# Fitting a nanobody to a clostridial DUF2577 protein

The site on this target, a DUF2577 domain-containing protein from Clostridium, posed a mixed chemical problem. Its strands offered hydrophobic side chains, while the surrounding loops were rich in proline and asparagine. A binder had to cover the greasy surface while accommodating the amides and backbone groups beside it.

Target sequence: MFKDRENIAPPNFLIGKVVTLDPIKISINNGAAYFTEGQNLKVCETLKTMTGTIIVNGESQTFSIKRDLNENDEILCFPLNNKYFIAFDKI

Starting nanobody: QVQLQESGGGLVQAGGSLRLSCTYSGQDVDIIFIGWFRQAPGKERETVATIFFDDDLTQYADAVKGRFTISRDNAKDTVYLEMNSLKPEDTAVYYCASFSIDRYGNYRFNWGQGTQVTVSS

In silico complex, binder last:
């Protein structure tokens, strides 16, 4: 006789749409609800401007890579612990 | 899966007040939010208000801000929409709907049957 087993599956990703950029706000289901950075959305750093240093011709220089995020862009999202959604990456 | 039942609709004079109720039930799901939506004749369904279950964060359409209040009572498994200062343009069928995650990680959007609100001049 096989024992019953429960498999805990992770939540699937869902697709959100960028509504504003400052703050970053996304909508799901065509505006059924909104997730806003600083409230109920956490945005992965790869969706933001990244800065660093690089050696060019033997000298240290700073660089900045600005992410090309625009209104109506689609964002891959998933929930974190029922408190926040994570904006993971642009698709 | 979540089942929802609206009540409290009816006929009210402009400037009046009405409270809608949405009772919800279901097993093996985590509700993320419940919202009120409305559809007037010849128009598309639109979001009115939402409440997030984790922290009771509320969101409102611009057309209803300051007039409508969404709230919930966990002891009664009920979400309310308190509607004040009603206008004829608020006339619509009002639906509640839930957005949830089942035990398999699938997102679910479930709708109630709707309740008619009619605001007369």
């Amino acid at each position: 006789m096989f024992k019953d087993r429960e498999n805990i599956a992770p939540p699937n990703f869902l697709i959100g749409k960028v509504v504003t950029l400052d703050p970053i706000k996304i909508s799901i289901n065509n505006g059924a609800a909104y997730f806003t950075e600083g409230q109920n959305l956490k945005v992965c750093e790869t969706l933001k401007t990244m800065t660093g240093t690089i050696i060019v011709n033997g000298e240290s220089q700073t660089f900045s890579i600005k992410r090309d995020l625009n209104e109506n862009d689609e964002i891959l999202c998933f929930p974190l612990n029922n408190k926040y959604f994570i904006a993971f990456d642009k698709i | 899966q979540v089942q929802l039942q609206e009540s409290g609709g009816g006929l009210v004079q402009a400037g009046g007040s009405l409270r809608l109720s949405c009772t919800y039930s279901g097993q093996d799901v985590d509700i993320i939010f419940i919202g009120w939506f409305r559809q007037a004749p010849g128009k598309e369904r639109e979001t009115v208000a939402t409440i997030f279950f984790d922290d009771d964060l509320t969101q409102y359409a611009d057309a209803v801000k300051g007039r409508f209040t969404i709230s919930r009572d966990n002891a009664k498994d009920t979400v309310y929409l308190e509607m004040n200062s009603l206008k004829p343009e608020d006339t619509a069928v009002y639906y509640c709907a839930s957005f949830s995650i089942d035990r398999y990680g699938n997102y679910r959007f479930n709708w109630g049957q709707g309740t008619q609100v009619t605001v007369s001049s």

Residues are numbered sequentially along each chain, not by an antibody scheme. All structures and binding effects described here were computed, not measured.

In the starting model, the nanobody's F33, F52 and F99 lay against the target's strands, framework residues F37 and T47 met target A32, and CDR3 positions 105 to 107 hydrogen-bonded to target N12. Each candidate added mutations to the incumbent, the best design so far, and was compared with it.

## F99I, G105D and Y107F

Together, F99I, G105D and Y107F were computed to be strongly unfavorable. In the incumbent, F99 packed against target L14 and I28, while G105 and the Y107 side chain hydrogen-bonded to target N12. The candidate had no reliable pose. Removing a ring and a hydroxyl while restricting a flexible glycine offered several possible causes.

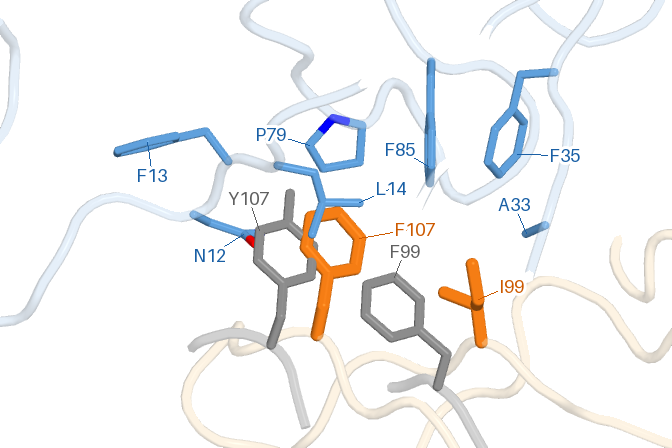
Binder mutations Y107F and F99I near target N12, L14, P79 and F85, with old side chains gray, new ones orange and target residues blue. These views use one predicted model apiece and draw its polar contacts as dashes; the text follows the consensus of the predictions, so the two can differ.

## F33Y and G105T

With F33Y and G105T, the modelled interaction was essentially unchanged. The new tyrosine kept contact with target A32 and A33 but exchanged packing on target I28 for a hydrogen bond to target N29. T105 gave up the glycine's backbone bond to target N12 and instead bonded to and packed against target P10. Gains and losses may have balanced, and the incumbent stayed.

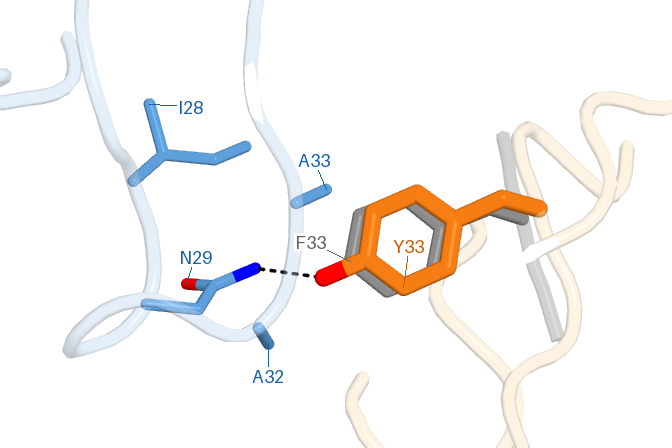
Binder mutation F33Y beside target I28, N29, A32 and A33.

## F33I, L57I and F99N

The candidate carrying F33I, L57I and F99N was expected to be a much weaker binder. No dependable pose emerged to replace the contacts of F33 and F99 around target I28, or of L57 with target N40. Losing both rings, one to a polar amide, plausibly left the hydrophobic strands poorly covered.

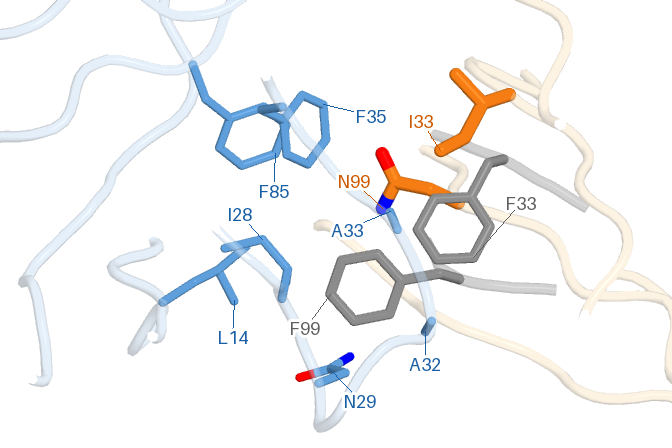
Binder mutations F33I and F99N near target L14, I28, A33 and F85.

## D54H and R108Y

Pairing D54H with R108Y was computed to be favorable, and this candidate became the incumbent. In CDR2, the aspartate had packed against target N82 and K83, whereas the histidine retained only K83. Neither side chain at CDR3 position 108 touched the target consistently. Binder T50 gained a hydrogen bond to the backbone of target A32, and binder I32 left target F85. These contacts did not clearly explain the gain.

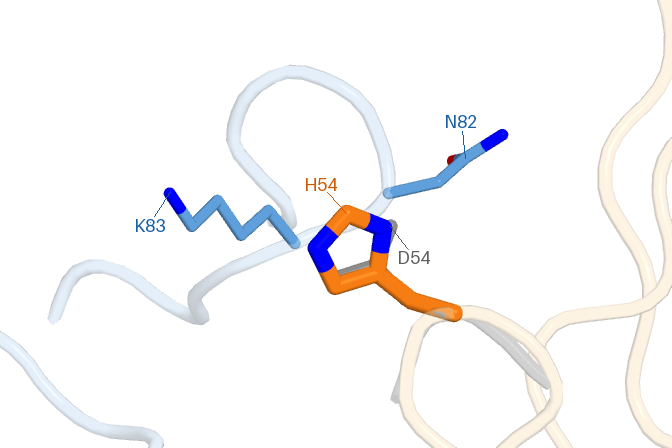
Binder mutation D54H beside target N82 and K83.

## I101V and N106H

The modelled interaction got weaker with I101V and N106H in CDR3. I101 had packed against target P11, which the shorter valine only grazed. The histidine did not reproduce the asparagine's hydrogen bond to target N12, and neighboring G105 lost a bond to the same residue. A looser hold on this target loop was the likely cost.

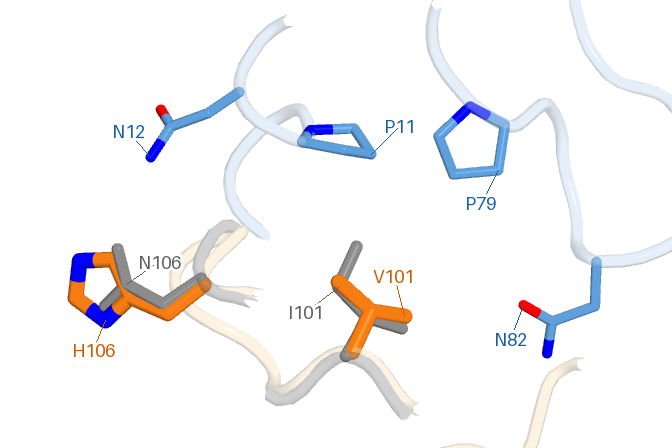
Binder mutations I101V and N106H near target P11, N12, P79 and N82.

## F33L, I101N and Y107R

F33L, I101N and Y107R were expected to give a far weaker binder. The original side chains had covered nonpolar target residues, including I28, P11, L14 and P79. The candidate could not be placed with confidence, perhaps because an amide and a charge suited those surfaces badly, or because leucine covered less than phenylalanine.

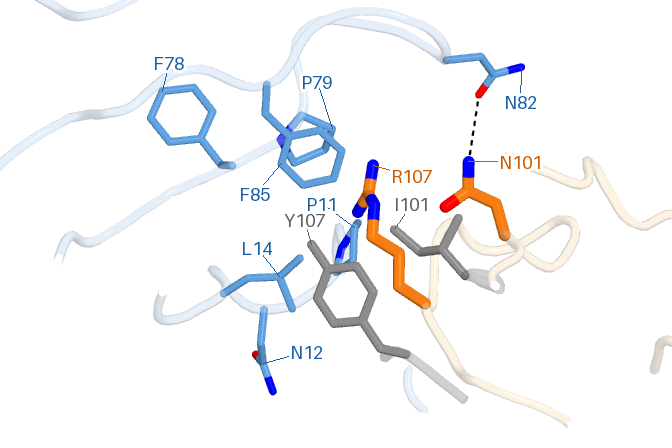
Binder mutations Y107R and I101N near target P11, N12, L14 and P79.

## F99L and R103T

Introducing F99L and R103T was computed to be unfavorable. The phenylalanine had rested on target L14 and I28, but leucine merely brushed L14. T103 lost the backbone hydrogen bond that R103 had made with target A9, and binder F33 also left target I28. Hydrophobic character alone seemed insufficient at position 99, although either mutation could have been responsible.

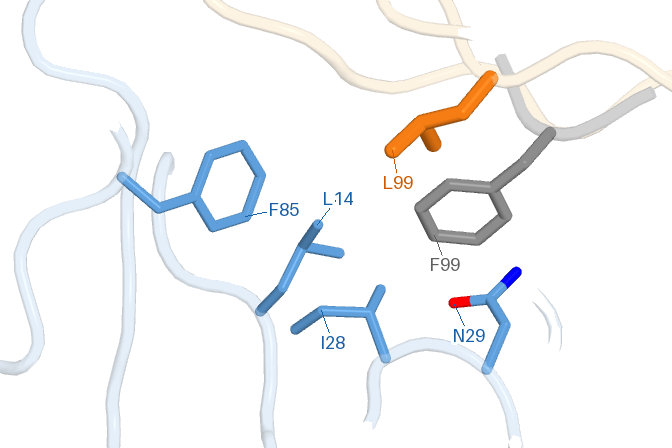
Binder mutation F99L near target L14, I28, N29 and F85.

## F33W, L57Y and R103N

With F33W, L57Y and R103N, the modelled interaction got much weaker. The replaced residues had contacted target I28, A32 and A33 from CDR1, N40 from CDR2 and A9 from CDR3. The larger rings may have crowded the interface, but without a trustworthy pose this remained conjecture.

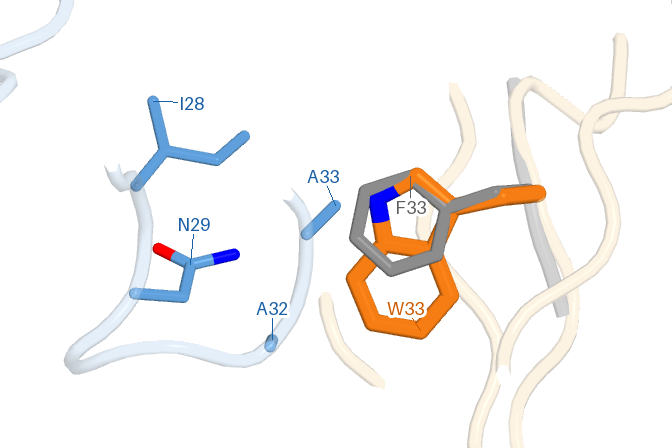
Binder mutation F33W, laid onto the incumbent's pose, near target I28, N29, A32 and A33.

## G105Y, Y107I and F109W

The CDR3 combination G105Y, Y107I and F109W was expected to be a stronger binder and took over as incumbent. The pose shifted. Position 105 gave up its backbone bonds to target N12, and the new tyrosine lightly touched target P79, L80 and N81. I107 lost the old tyrosine's hydrogen bond but kept its packing on target N12, L14 and P79.

W109 added target N29 to the existing contact with target A32, while binder F99 reached target F85. Broader packing apparently outweighed the lost hydrogen bonds, though no single mutation could be credited.

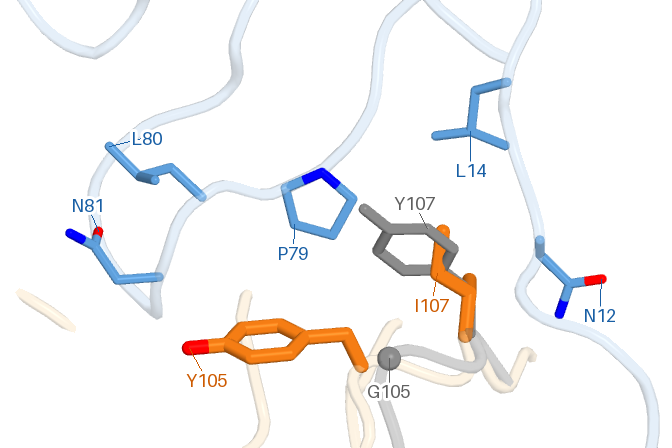
Binder mutations Y107I and G105Y near target N12, L14, P79, L80 and N81, with the old binder laid onto the new pose.

## I31V and N106R

Adding I31V and N106R made the modelled interaction stronger, and both were carried forward. Position 31 in CDR1 made no lasting contact before or after. N106 had only skimmed the target loop from A9 to N12, whereas arginine packed against target P10, a contact its long aliphatic stem suited.

Next door, binder I107 left target N12 and P79, formed a backbone hydrogen bond with target P11, and now lay against target F13, L14 and F85. Binder Y105 settled onto target P79. A better seated CDR3 was a plausible source of the gain.

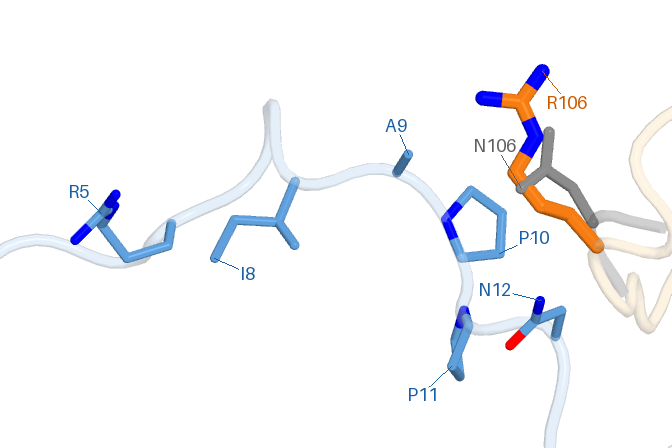
Binder mutation N106R beside target A9, P10, P11 and N12.

## I32Q, F33V and Y104V

The set I32Q, F33V and Y104V was computed to be highly unfavorable. Q32 still packed against target N82, and position 104 remained marginal to target N12. The clearest loss came at position 33, where valine no longer reached target I28 or A33, suggesting that it was too short to stand in for the ring.

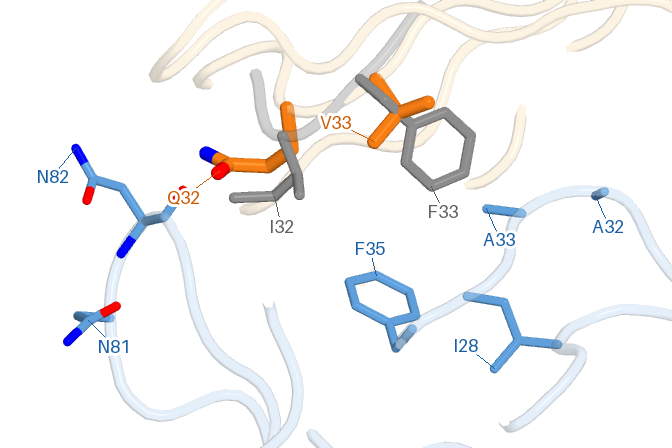
Binder mutations I32Q and F33V near target I28, A33, F35 and N82.

## F52Y and L57F

F52Y and L57F in CDR2 made the modelled interaction far weaker. The tyrosine hydrogen-bonded to the backbone of target Y34 but lost the phenylalanine's packing on target A33 and F35. F57 packed against target Q39, which leucine had scarcely touched. The new contacts apparently could not make up for the lost hydrophobic fit.

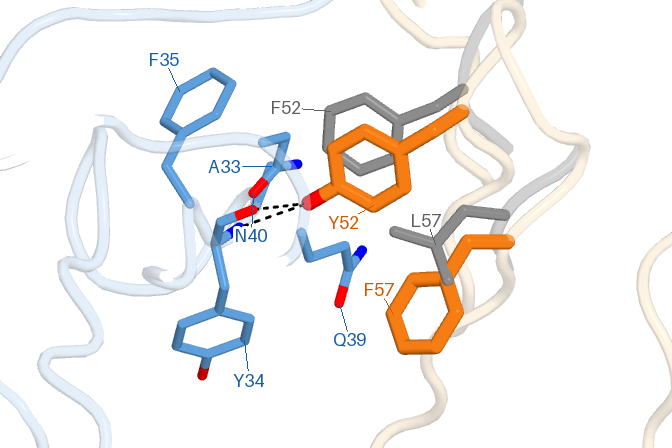
Binder mutations F52Y and L57F near target A33, Y34, F35, Q39 and N40.

## Y108S and W109L

A much weaker binder was expected from Y108S and W109L. Y108 had by now come to rest on target P10, a contact serine could not sustain. Leucine only grazed target N29, where tryptophan had covered both N29 and A32. Binder I107 also lost its backbone bond to target P11, suggesting that the smaller side chains unsettled neighboring parts of CDR3.

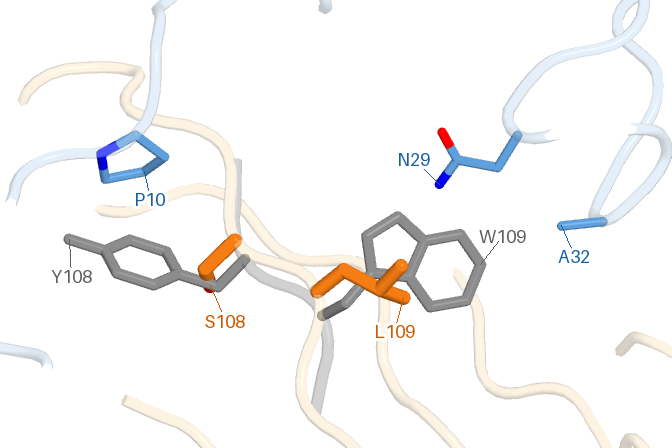
Binder mutations W109L and Y108S near target P10, N29 and A32.

## Q59E and I107W

Combining Q59E with I107W was computed to be strongly unfavorable. The glutamate formed a salt bridge with target K25 but abandoned the glutamine's packing and hydrogen bond at target Y34. Unlike glutamine, a carboxylate cannot donate a hydrogen bond. W107 lay on target N12, L14 and P79, losing the isoleucine's contacts with target P11, F13 and F85. Its bulk may have prevented the same seating.

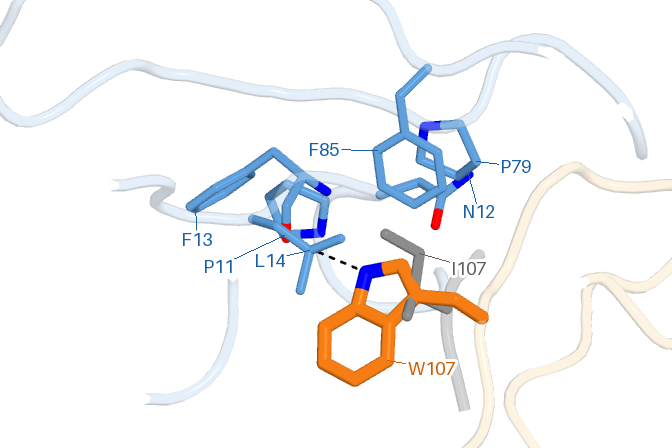
Binder mutation I107W near target P11, N12, F13, L14, P79 and F85.

## F99W and Y104I

The modelled interaction weakened sharply with F99W and Y104I. Tryptophan kept the phenylalanine's contacts with target L14, I28 and F85 and added F35, while position 104 stayed peripheral. However, binder F33, Y105 and R106 lost their packing on target I28, P79 and P10, respectively. The larger ring may have gained its extra contact by displacing other binder residues.

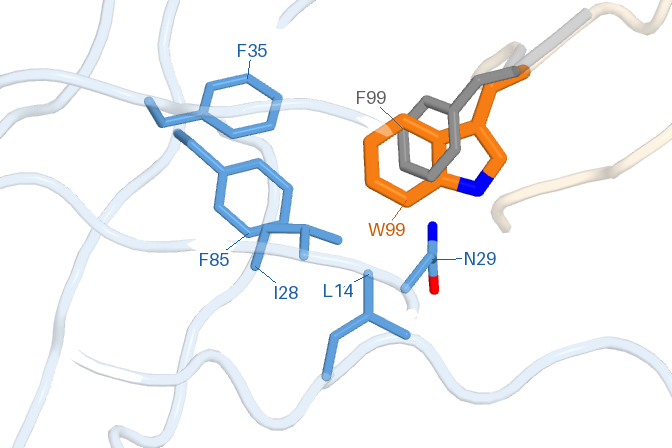
Binder mutation F99W near target L14, I28, F35 and F85.

## L57Y and I107F

L57Y with I107F was expected to bind much more weakly. Y57 gained packing on target Q39, but F107, like the earlier tryptophan, exchanged target P11, F13 and F85 for N12 and P79. Binder R106 and Y108 both left target P10. The reshaped CDR3 seemed to accommodate a ring at 107 poorly, and a new salt bridge between binder D55 and target K83 did not rescue the candidate.

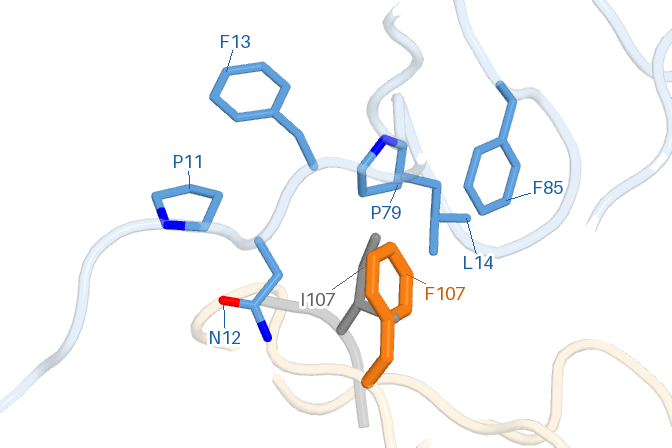
Binder mutation I107F near target P11, N12, F13, L14, P79 and F85.

## F33V and Y105D

The pair F33V and Y105D was computed to be very unfavorable. Valine again lost the ring's contacts with target I28 and A33. The aspartate retained target P79 but not the tyrosine's packing on target L80 and N81. Both mutations reduced coverage, and placing a charge against proline may have added a desolvation cost.

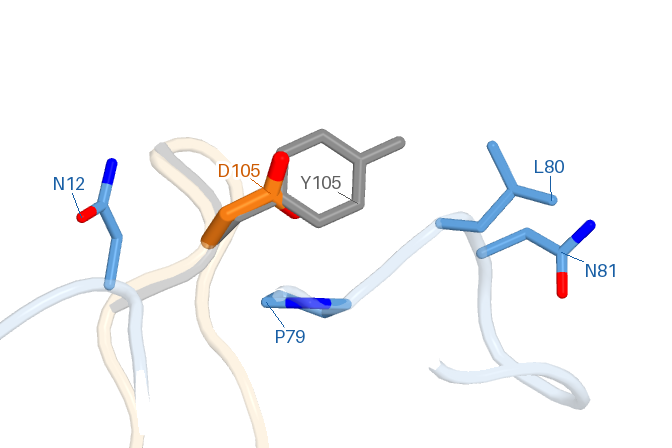
Binder mutation Y105D near target N12, P79, L80 and N81.

## H54D and Y108Q

With H54D and Y108Q, the modelled interaction got weaker. The restored aspartate kept the packing on target K83 and added a salt bridge to it. Glutamine, however, made only glancing contact with target P10, binder R106 also left that proline, and binder I107 lost its bond to target P11. Loosening this loop probably cost more than the salt bridge returned.

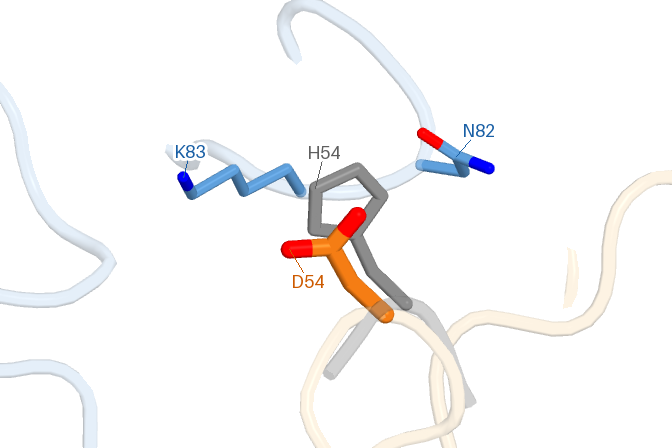
Binder mutation H54D beside target N82 and K83.

## The best design and what the target wants

The best design carried I31V, D54H, G105Y, N106R, Y107I, R108Y and F109W. It was expected to be a far stronger binder than the starting nanobody, although its predicted interface was only moderately confident.

Final nanobody: QVQLQESGGGLVQAGGSLRLSCTYSGQDVDVIFIGWFRQAPGKERETVATIFFHDDLTQYADAVKGRFTISRDNAKDTVYLEMNSLKPEDTAVYYCASFSIDRYYRIYWNWGQGTQVTVSS

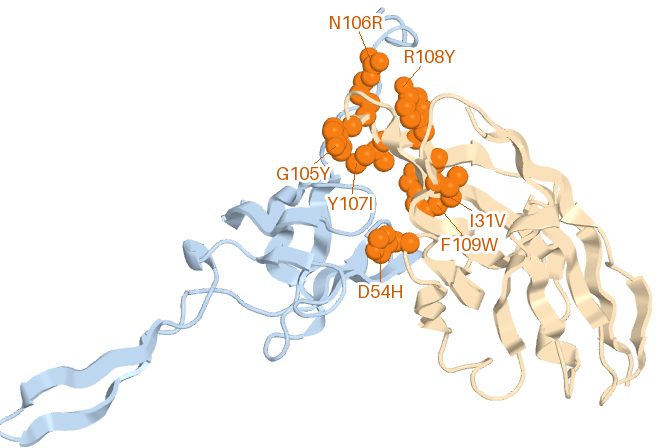
The final complex, with the target pale blue, the binder pale orange and side chains that differ from the start shown as orange spheres.

Because mutations always came in groups, preferences at individual positions remained inferences. The predictions favored phenylalanines at binder positions 33, 52 and 99, covering target L14, I28, A33, F35 and F85, with tyrosine apparently tolerated at 33. Around them, binder F37 and T47 met target A32, and a neutral Q59 held target Y34.

In CDR3, the predictions favored a compact, branched hydrophobe at 107 against target F13, L14 and F85. Its neighbors did best with long or broad side chains: Y105 over target P79 to N81, R106 and Y108 on target P10, and W109 on target N29 and A32.

The combinations to avoid were those that shrank or enlarged the rings at binder positions 33 and 99, put aspartate at 105, added a ring at 57, or returned one to 107 in the reshaped loop. Above all, the predictions favored well-fitted packing across the target's strands and prolines over a new salt bridge or hydrogen bond gained at its expense.